Editing a minibinder against a Deinococcus VapC toxin

The target was a VapC family toxin from a type II toxin-antitoxin system of Deinococcus.

Target sequence: MSNLVIVDSDVWSEGFRKVQGEPTPHLLMLRQLVTEGRVQMLGCIRQEVLQGLKSAATFERIRDQLQAFPDVALTERDYERAAKFFNLCRSKGIQGSSTDFLICASSVSYGLPVLTKDKDFDLYAQHLPLQLVKV

Starting minibinder sequence: MSRSPEEIERRIKELLAFLDWNGKLSDEDVEYVRSIAERAKEGGDGEEVLEELEELVRRVRRR

Here is the predicted structure of the unmutated complex.
Amino acid sequence: MSNLVIVDSDVWSEGFRKVQGEPTPHLLMLRQLVTEGRVQMLGCIRQEVLQGLKSAATFERIRDQLQAFPDVALTERDYERAAKFFNLCRSKGIQGSSTDFLICASSVSYGLPVLTKDKDFDLYAQHLPLQLVKV
Amino acid sequence: MSRSPEEIERRIKELLAFLDWNGKLSDEDVEYVRSIAERAKEGGDGEEVLEELEELVRRVRRR
Repeated sequence: MSNLVIVDSDVWSEGFRKVQGEPTPHLLMLRQLVTEGRVQMLGCIRQEVLQGLKSAATFERIRDQLQAFPDVALTERDYERAAKFFNLCRSKGIQGSSTDFLICASSVSYGLPVLTKDKDFDLYAQHLPLQLVKV
Repeated sequence: MSRSPEEIERRIKELLAFLDWNGKLSDEDVEYVRSIAERAKEGGDGEEVLEELEELVRRVRRR
């Protein structure tokens, strides 16, 4: 149905650093998705991006830019699904943050793939019905 | 064919964000982007502004 993509905070953070070299394939994909209007933001990703910024001036500038990308709301069932995914992966010896599993649950609930540089998501995908963007 | 004002405004903001953090803008492109952003902020023709931004983005992506 939708061609939207959830983009993890590590990719966003690369984009805001104004790199003078070769951007990663992940950043190139983010740039393409933005020009195509295909980015879906999540509140937990917005929080991670902003909380990593040290100066108030930078925080305000990036916050204003991120207003172009509205969040999708999570329901009680989405949070419960995140908890189930956390417990399932833990039972397989795979540990991740609460934020990681909110991203996974959101991906499953909305049928949207995740673009991330974090290889832990490859491990989650072995046990969760998670779709990952291949770069 | 006709897009809502809200959709046009959102697309303008998305493309301005892309252009701001893209490392390939010339000094001329930067000044052009600033003029486009000022017109959009002052209530200029949103569809015209969006078309100009889309063309600039296409040029930047080809570099």

All structures and binding effects here were predicted by computer, and none was measured in an experiment.

1. K13Y/E14D/F18L weakened predicted binding relative to the starting design. In the binder's first helix, this mutant traded a lysine for an aromatic ring, shortened an acid and replaced a phenylalanine with leucine. Neither it nor the start could be placed on the target with confidence, so no contacts could explain the difference.

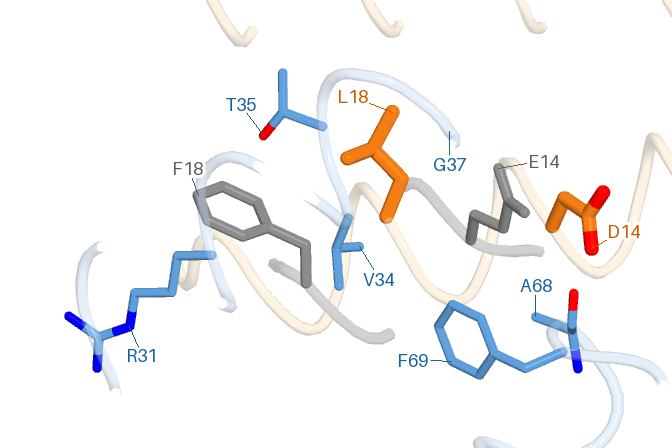
E14D and F18L near target Arg31, Val34, Thr35 and Phe69, with old side chains in gray, new ones in orange and target residues in blue. Throughout, dashed lines are the polar contacts of just the one model drawn; some don't hold up in repeat predictions, and the text doesn't count them.

2. With R10V/L15F, predicted affinity fell. The first helix lost a positive charge at position 10 and gained a ring at position 15. The binding mode remained uncertain, and the start was still the best design so far.

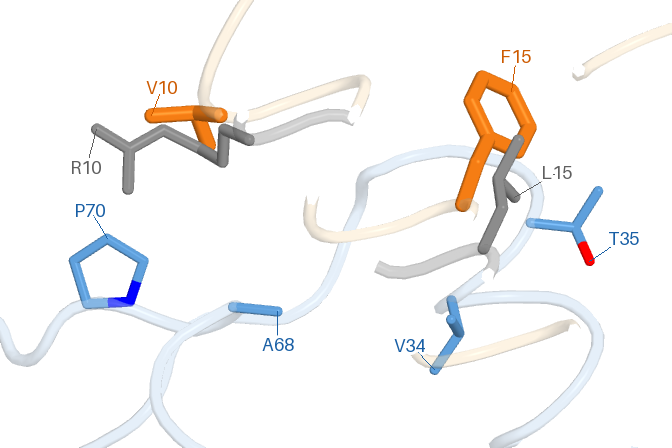
R10V and L15F with target Val34, Thr35, Ala68 and Pro70.

3. E14Y was predicted to weaken binding. Tyrosine offers a broad packing surface and a hydroxyl in place of glutamate's charge, but this single edit to the first helix did not give the binder a dependable position on the target.

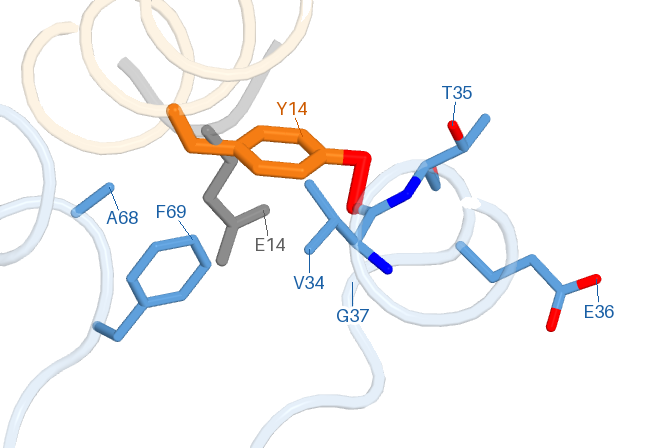
E14Y beside target Val34, Thr35, Gly37, Ala68 and Phe69.

4. For R11F/W21F, predicted binding was weaker. Both first-helix positions became phenylalanine, removing a charge from one and shrinking the ring at the other. With the complex still poorly defined, neither edit could be tied to a contact.

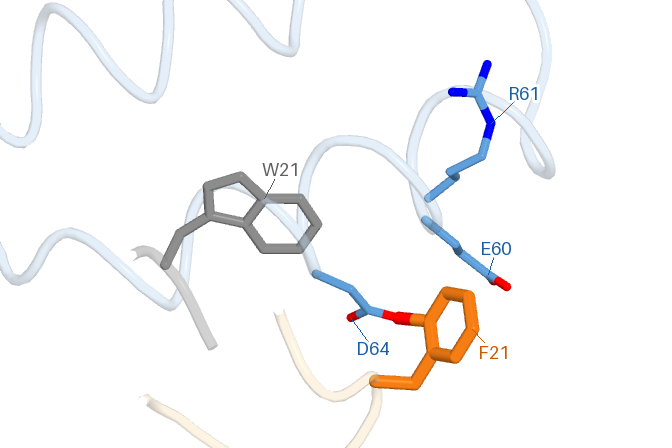
W21F near target Glu60, Arg61 and Asp64, with the old binder superimposed on the new pose.

5. R34Q left predicted affinity about the same. It swapped an arginine in the binder's second helix for a neutral polar side chain. The docking was no more certain than before, and the edit was not kept.

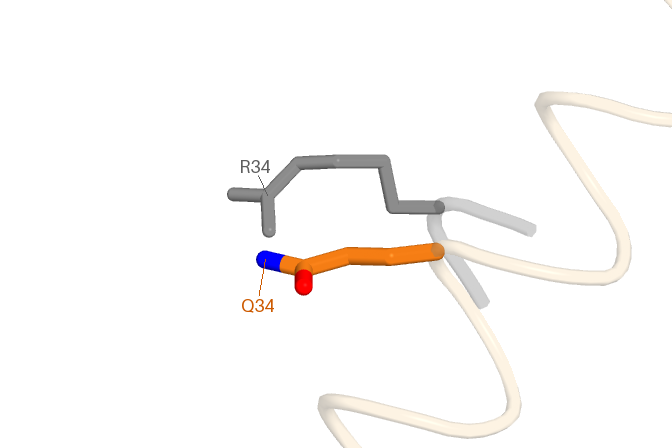
R34Q, with no target residue close enough to be drawn.

6. Predicted affinity fell with A17D/D20I. The pair effectively moved an acid about one turn back along the first helix and left a branched hydrophobic residue in its old place. Again there was no reliable model of the interface to interpret.

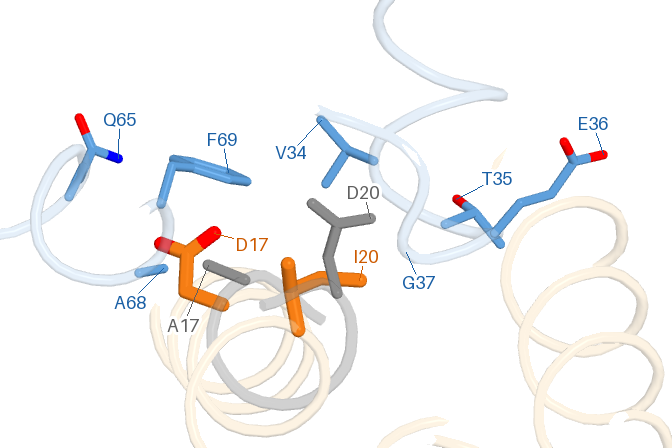
A17D and D20I near target Val34, Thr35, Gln65 and Phe69, with the old binder overlaid on the new pose.

7. R11L/F18Y/R61H gave weaker predicted binding. It removed arginines from the binder's first and third helices and added a hydroxyl to the ring at position 18. How this mutant met the target was unresolved, so the cause was too.

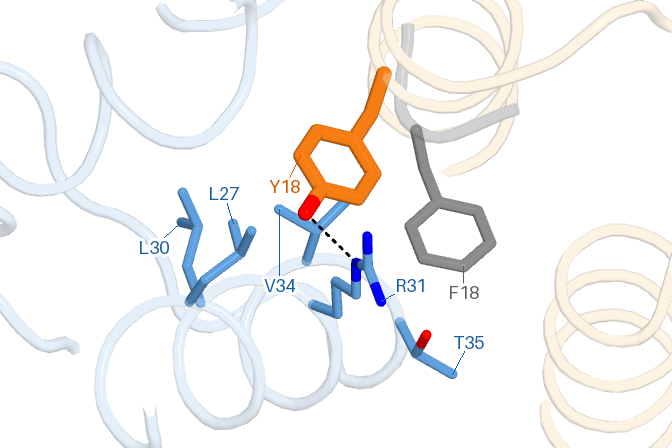
F18Y with target Leu27, Leu30, Arg31, Val34 and Thr35.

8. R11N/L15W was predicted to weaken binding. A short amide and a bulky tryptophan, one turn apart in the first helix, produced no trustworthy arrangement on the target. The starting sequence remained the best design so far.

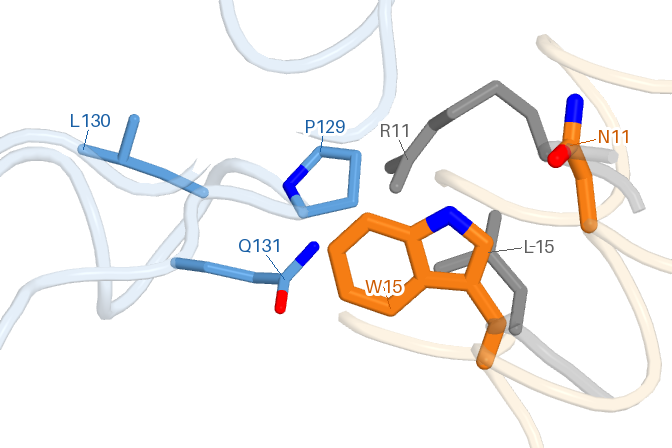
R11N and L15W near target Pro129, Leu130 and Gln131, with the old binder superimposed on the new pose.

9. With E14Y/A17T/F18E, predicted affinity rose. The binder now had a well-defined position, with its first helix against the target. Binder Tyr14 packed against target Val34, Ala68 and Phe69 and hydrogen-bonded to the backbone of Val34 and Gly37. Binder Thr17 touched target Phe69, while binder Glu18 lay against target Val34 and Thr35 and hydrogen-bonded to the latter. Tyrosine seemed well suited to a hydrophobic patch edged by available backbone groups, since it can pack and hydrogen-bond at once. Yet E14Y alone had lowered predicted affinity in mutant 3, so the gain apparently needed one or both of the other edits. All three were carried forward in the new best design so far.

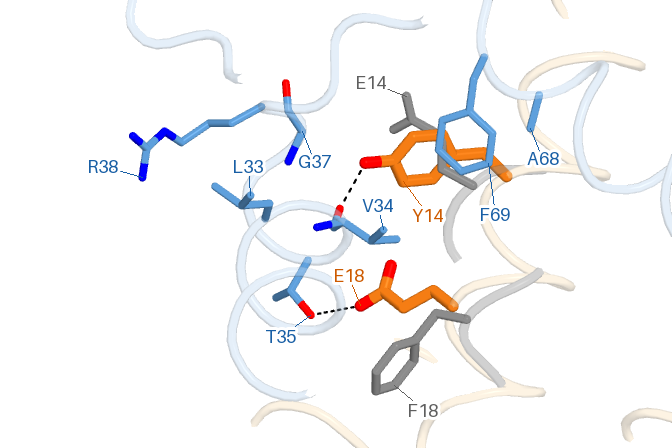
E14Y and F18E against target Val34, Thr35, Gly37, Ala68 and Phe69.

10. D20E/W21L was predicted to strengthen binding. In the first helix, binder Asp20 had formed a salt bridge with target Lys18 and a hydrogen bond to Gln65. The longer Glu20 kept the bond to Gln65, paired with target Arg61 instead, and packed against target Phe16, Arg61, Ile62 and Gln65. Its extra methylene plausibly supplied both reach and packing surface. Binder Leu21 retained the tryptophan's contacts with target Trp12, Gly15, Phe16 and Leu30, as well as a backbone hydrogen bond to Arg31. It gave up packing on target Arg31 and Val34 and picked up Leu27, so a smaller aliphatic residue could evidently serve this hydrophobic patch.

The rest of the helix adjusted too. Binder Leu16 reached target Gln65 and binder Lys13 bonded to the backbone of target Asp64, while binder Tyr14 let go of target Val34 and binder Arg10 lost a bond to the backbone of target Gln67. The two edits could not be credited separately, and both were kept.

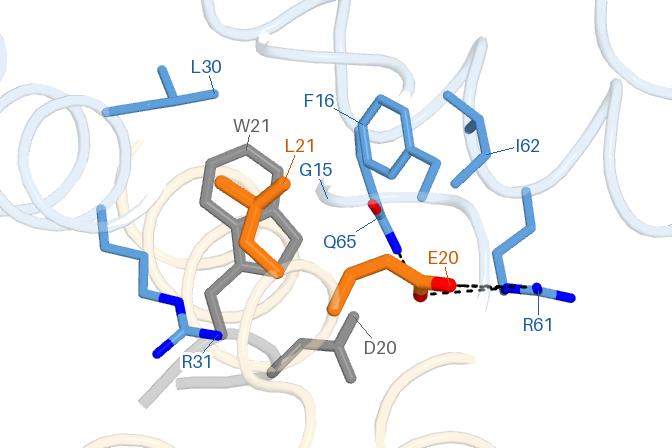
D20E and W21L among target Gly15, Phe16, Leu30, Arg31, Arg61, Ile62 and Gln65.

11. E18W/E20R/R34G made predicted binding far weaker. The binder no longer had a convincing placement. Its Glu18 had hydrogen-bonded to target Thr35, and its Glu20 had paired with target Arg61, where an arginine would be expected to meet repulsion. Binder Arg34 had itself sat near that positive charge, but replacing it with glycine risked loosening the second helix. Any of these could have contributed, and the mutant was dropped.

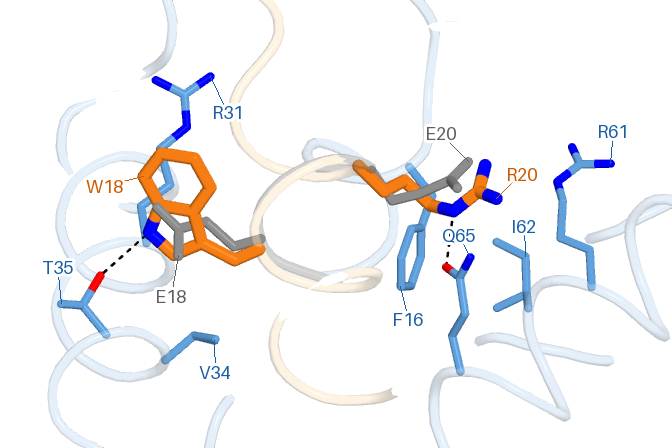
E18W and E20R with target Phe16, Arg31, Thr35, Arg61 and Gln65.

12. After K13R/R34E, predicted affinity was essentially unchanged. Binder Lys13 had touched target Asp64 and Ala68 and hydrogen-bonded to Gln67 and the Asp64 backbone. Arg13 kept the backbone bond, lost the one to Gln67, added a salt bridge to Asp64 and packed along target Gln65 and Gln67 as well. Binder Glu34 removed the like-charge pairing with target Arg61 but made no lasting contact of its own. These sensible-looking changes brought no net benefit, and neither was kept.

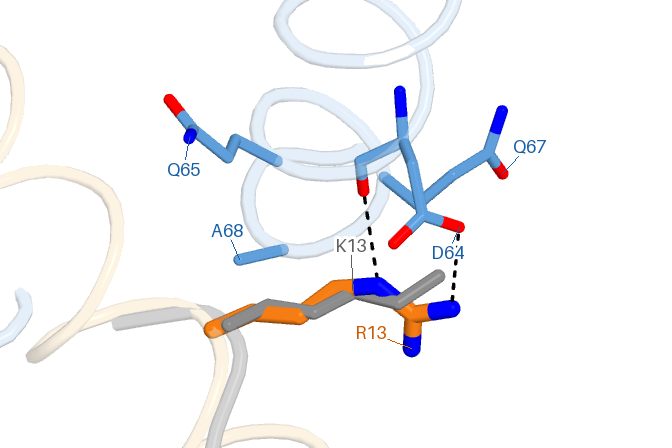
K13R beside target Asp64, Gln65, Gln67 and Ala68.

13. Predicted affinity fell sharply with L21Y/N22M. Binder Leu21 had sat against the patch around target Trp12, Phe16 and Leu30, while Asn22, in the following loop, only grazed target Arg31. The mutant lost its defined binding mode. Tyrosine's hydroxyl may have suited the patch poorly, and size alone was a weak explanation because tryptophan had fitted there earlier. The methionine could also have been responsible.

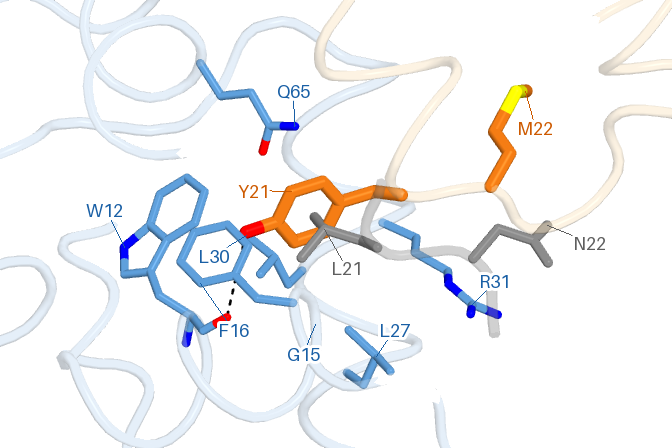
L21Y and N22M near target Trp12, Gly15, Phe16, Leu30 and Arg31.

14. L16F made predicted binding much stronger. This first-helix position packed against target Gln65 both before and after, so its own contacts did not explain the size of the gain. Nearby, binder Tyr14 recovered its packing on target Val34 and its hydrogen bond to that residue's backbone, and binder Lys13 came against target Gln65. In exchange, Lys13 lost its bond to the target Asp64 backbone, Tyr14 stopped packing on target Gly37, and binder Thr17 left target Val34. The flat ring may have covered the glutamine better or seated the helix more favorably. This mutant became the best design so far.

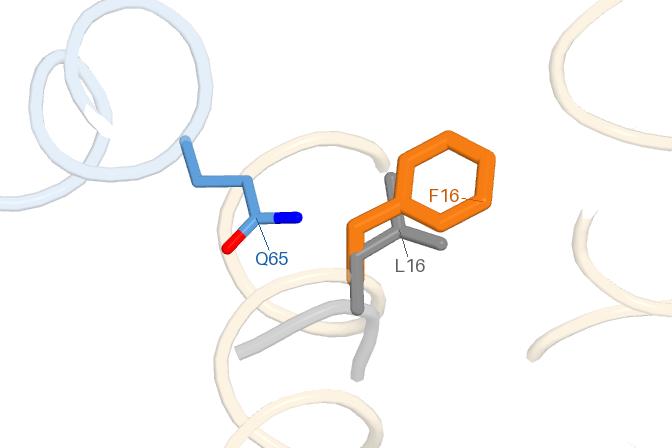
L16F next to target Gln65.

15. T17A made little difference to predicted affinity. Binder Thr17 had hydrogen-bonded to the backbone of target Gln65 and packed on Phe69. Alanine touched both residues but could not make that bond, and binder Lys13 lost its salt bridge to target Asp64 and its packing on Gln65. Those interactions therefore seemed dispensable when a small residue occupied position 17. Threonine was retained.

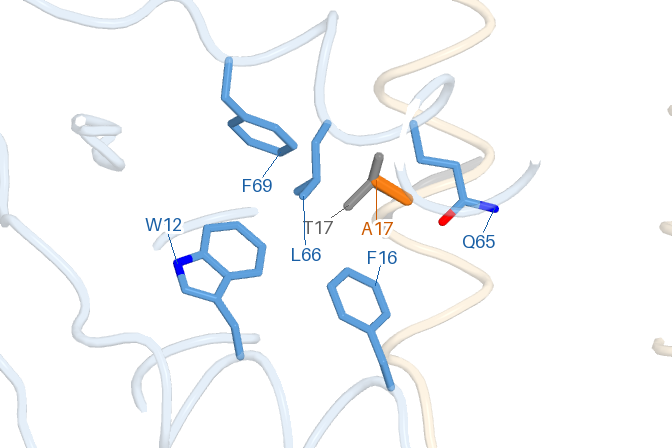
T17A among target Trp12, Phe16, Gln65, Leu66 and Phe69.

16. With R63G, predicted binding was weaker. The binder's C-terminal residue had no persistent contact with the target in either form, and the only change was a new contact between binder Thr17 and target Phe16. The interface did not account for the loss, though an effect on overall charge or on the end of the third helix was possible.

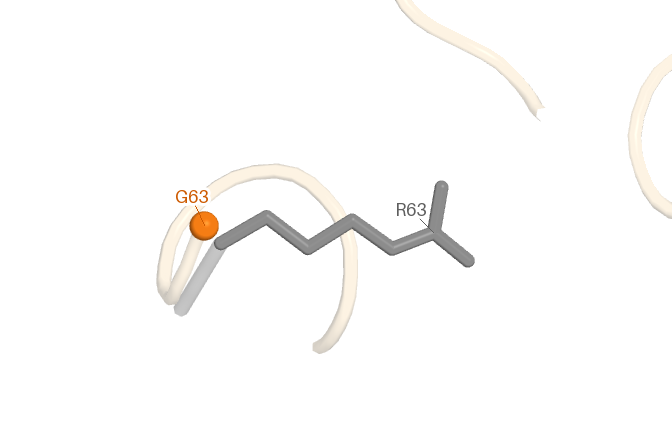
R63G, with no target residue near enough to be shown.

17. R34Q/R61K was predicted to weaken binding. Binder position 34 stayed clear of the target either way. In the third helix, binder Arg61 had packed against target Thr35, which the lysine only brushed. Arginine's longer, flatter side chain may have reached that residue better, although R61K was not tested alone. Both arginines stayed.

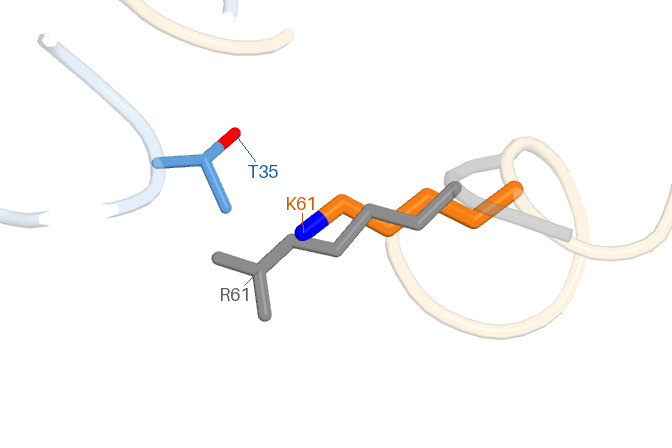
R61K beside target Thr35.

18. T17V brought a large fall in predicted affinity. Valine packed against target Val34, Gln65 and Phe69 but lacked threonine's hydrogen bond to the Gln65 backbone. Binder Lys13 lost its packing and salt bridge with target Asp64, and binder Arg10 left target Ala68, although Lys13 gained Ala68 and binder Tyr14 gained target Gly37. Alanine had lost the same hydrogen bond and salt bridge at little cost, so those losses were unlikely to be the whole cause. More plausibly, a methyl in place of the hydroxyl crowded a polar backbone group and nudged the helix.

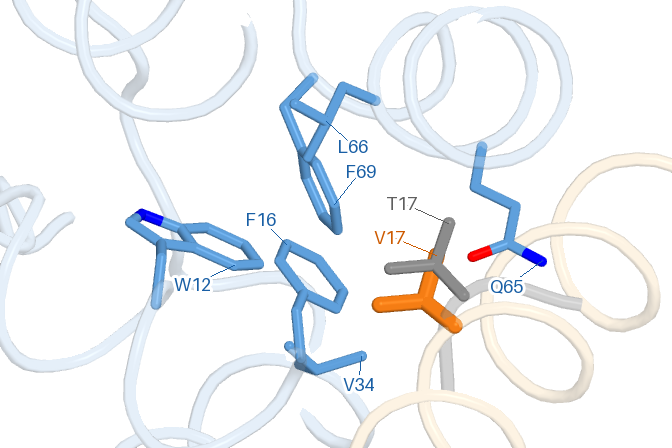
T17V among target Trp12, Phe16, Val34, Gln65, Leu66 and Phe69.

19. For G23Y, predicted affinity fell. Binder Gly23, in the loop after the first helix, had lightly touched target Arg31, and the tyrosine found no stable partner. Binder Arg61 lost target Thr35, while binder Lys13 traded target Gln65 for Ala68. Glycine allows backbone angles that other residues resist, so the edit may have strained the loop. It was not kept.

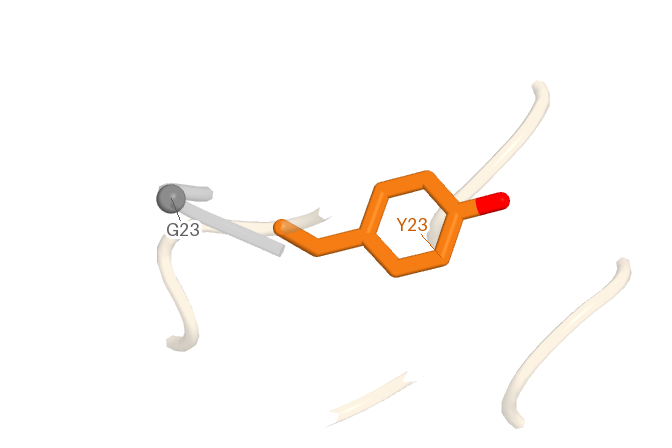
G23Y, with the old binder overlaid on the new pose and no target residue close enough to be drawn.

The best design overall was mutant 14, carrying E14Y/L16F/A17T/F18E/D20E/W21L. Its predicted binding was far stronger than that of the start, and its interface was modelled with confidence.

Final minibinder sequence: MSRSPEEIERRIKYLFTELELNGKLSDEDVEYVRSIAERAKEGGDGEEVLEELEELVRRVRRR

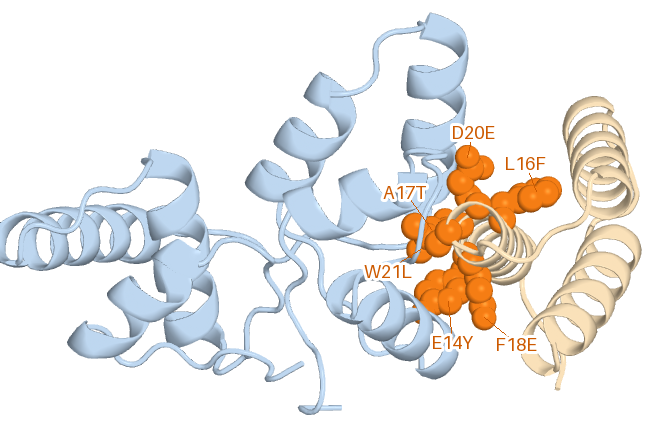
The final complex, with the target in pale blue, the binder in pale orange and the side chains that differ from the start as orange spheres.

For this target, the predictions favored an interface carried by the binder's first helix. Position 14 suited a tyrosine that packed on target Val34, Ala68 and Phe69 and bonded to the Val34 backbone, given suitable neighbors. Position 16 favored phenylalanine over leucine against target Gln65, the clearest gain from a single edit. Position 17 needed something small, either threonine or alanine. Glutamates served at position 18, bonding to target Thr35, and at position 20, reaching target Arg61 and Gln65, while leucine at 21 covered the patch of target Trp12, Phe16 and Leu30. Those last three arrived in combined edits, so their individual worth was less certain. Around the edges, a long basic residue at 13 faced target Asp64, binder Arg10 touched target Ala68, and binder Arg61 rested on target Thr35.

The predictions argued against valine at binder position 17, tyrosine in place of the loop glycine at 23, and glycine in place of the terminal arginine. They also disfavored the combinations containing tryptophan at 18 with arginine at 20, tyrosine at 21 with methionine at 22, and glutamine at 34 with lysine at 61.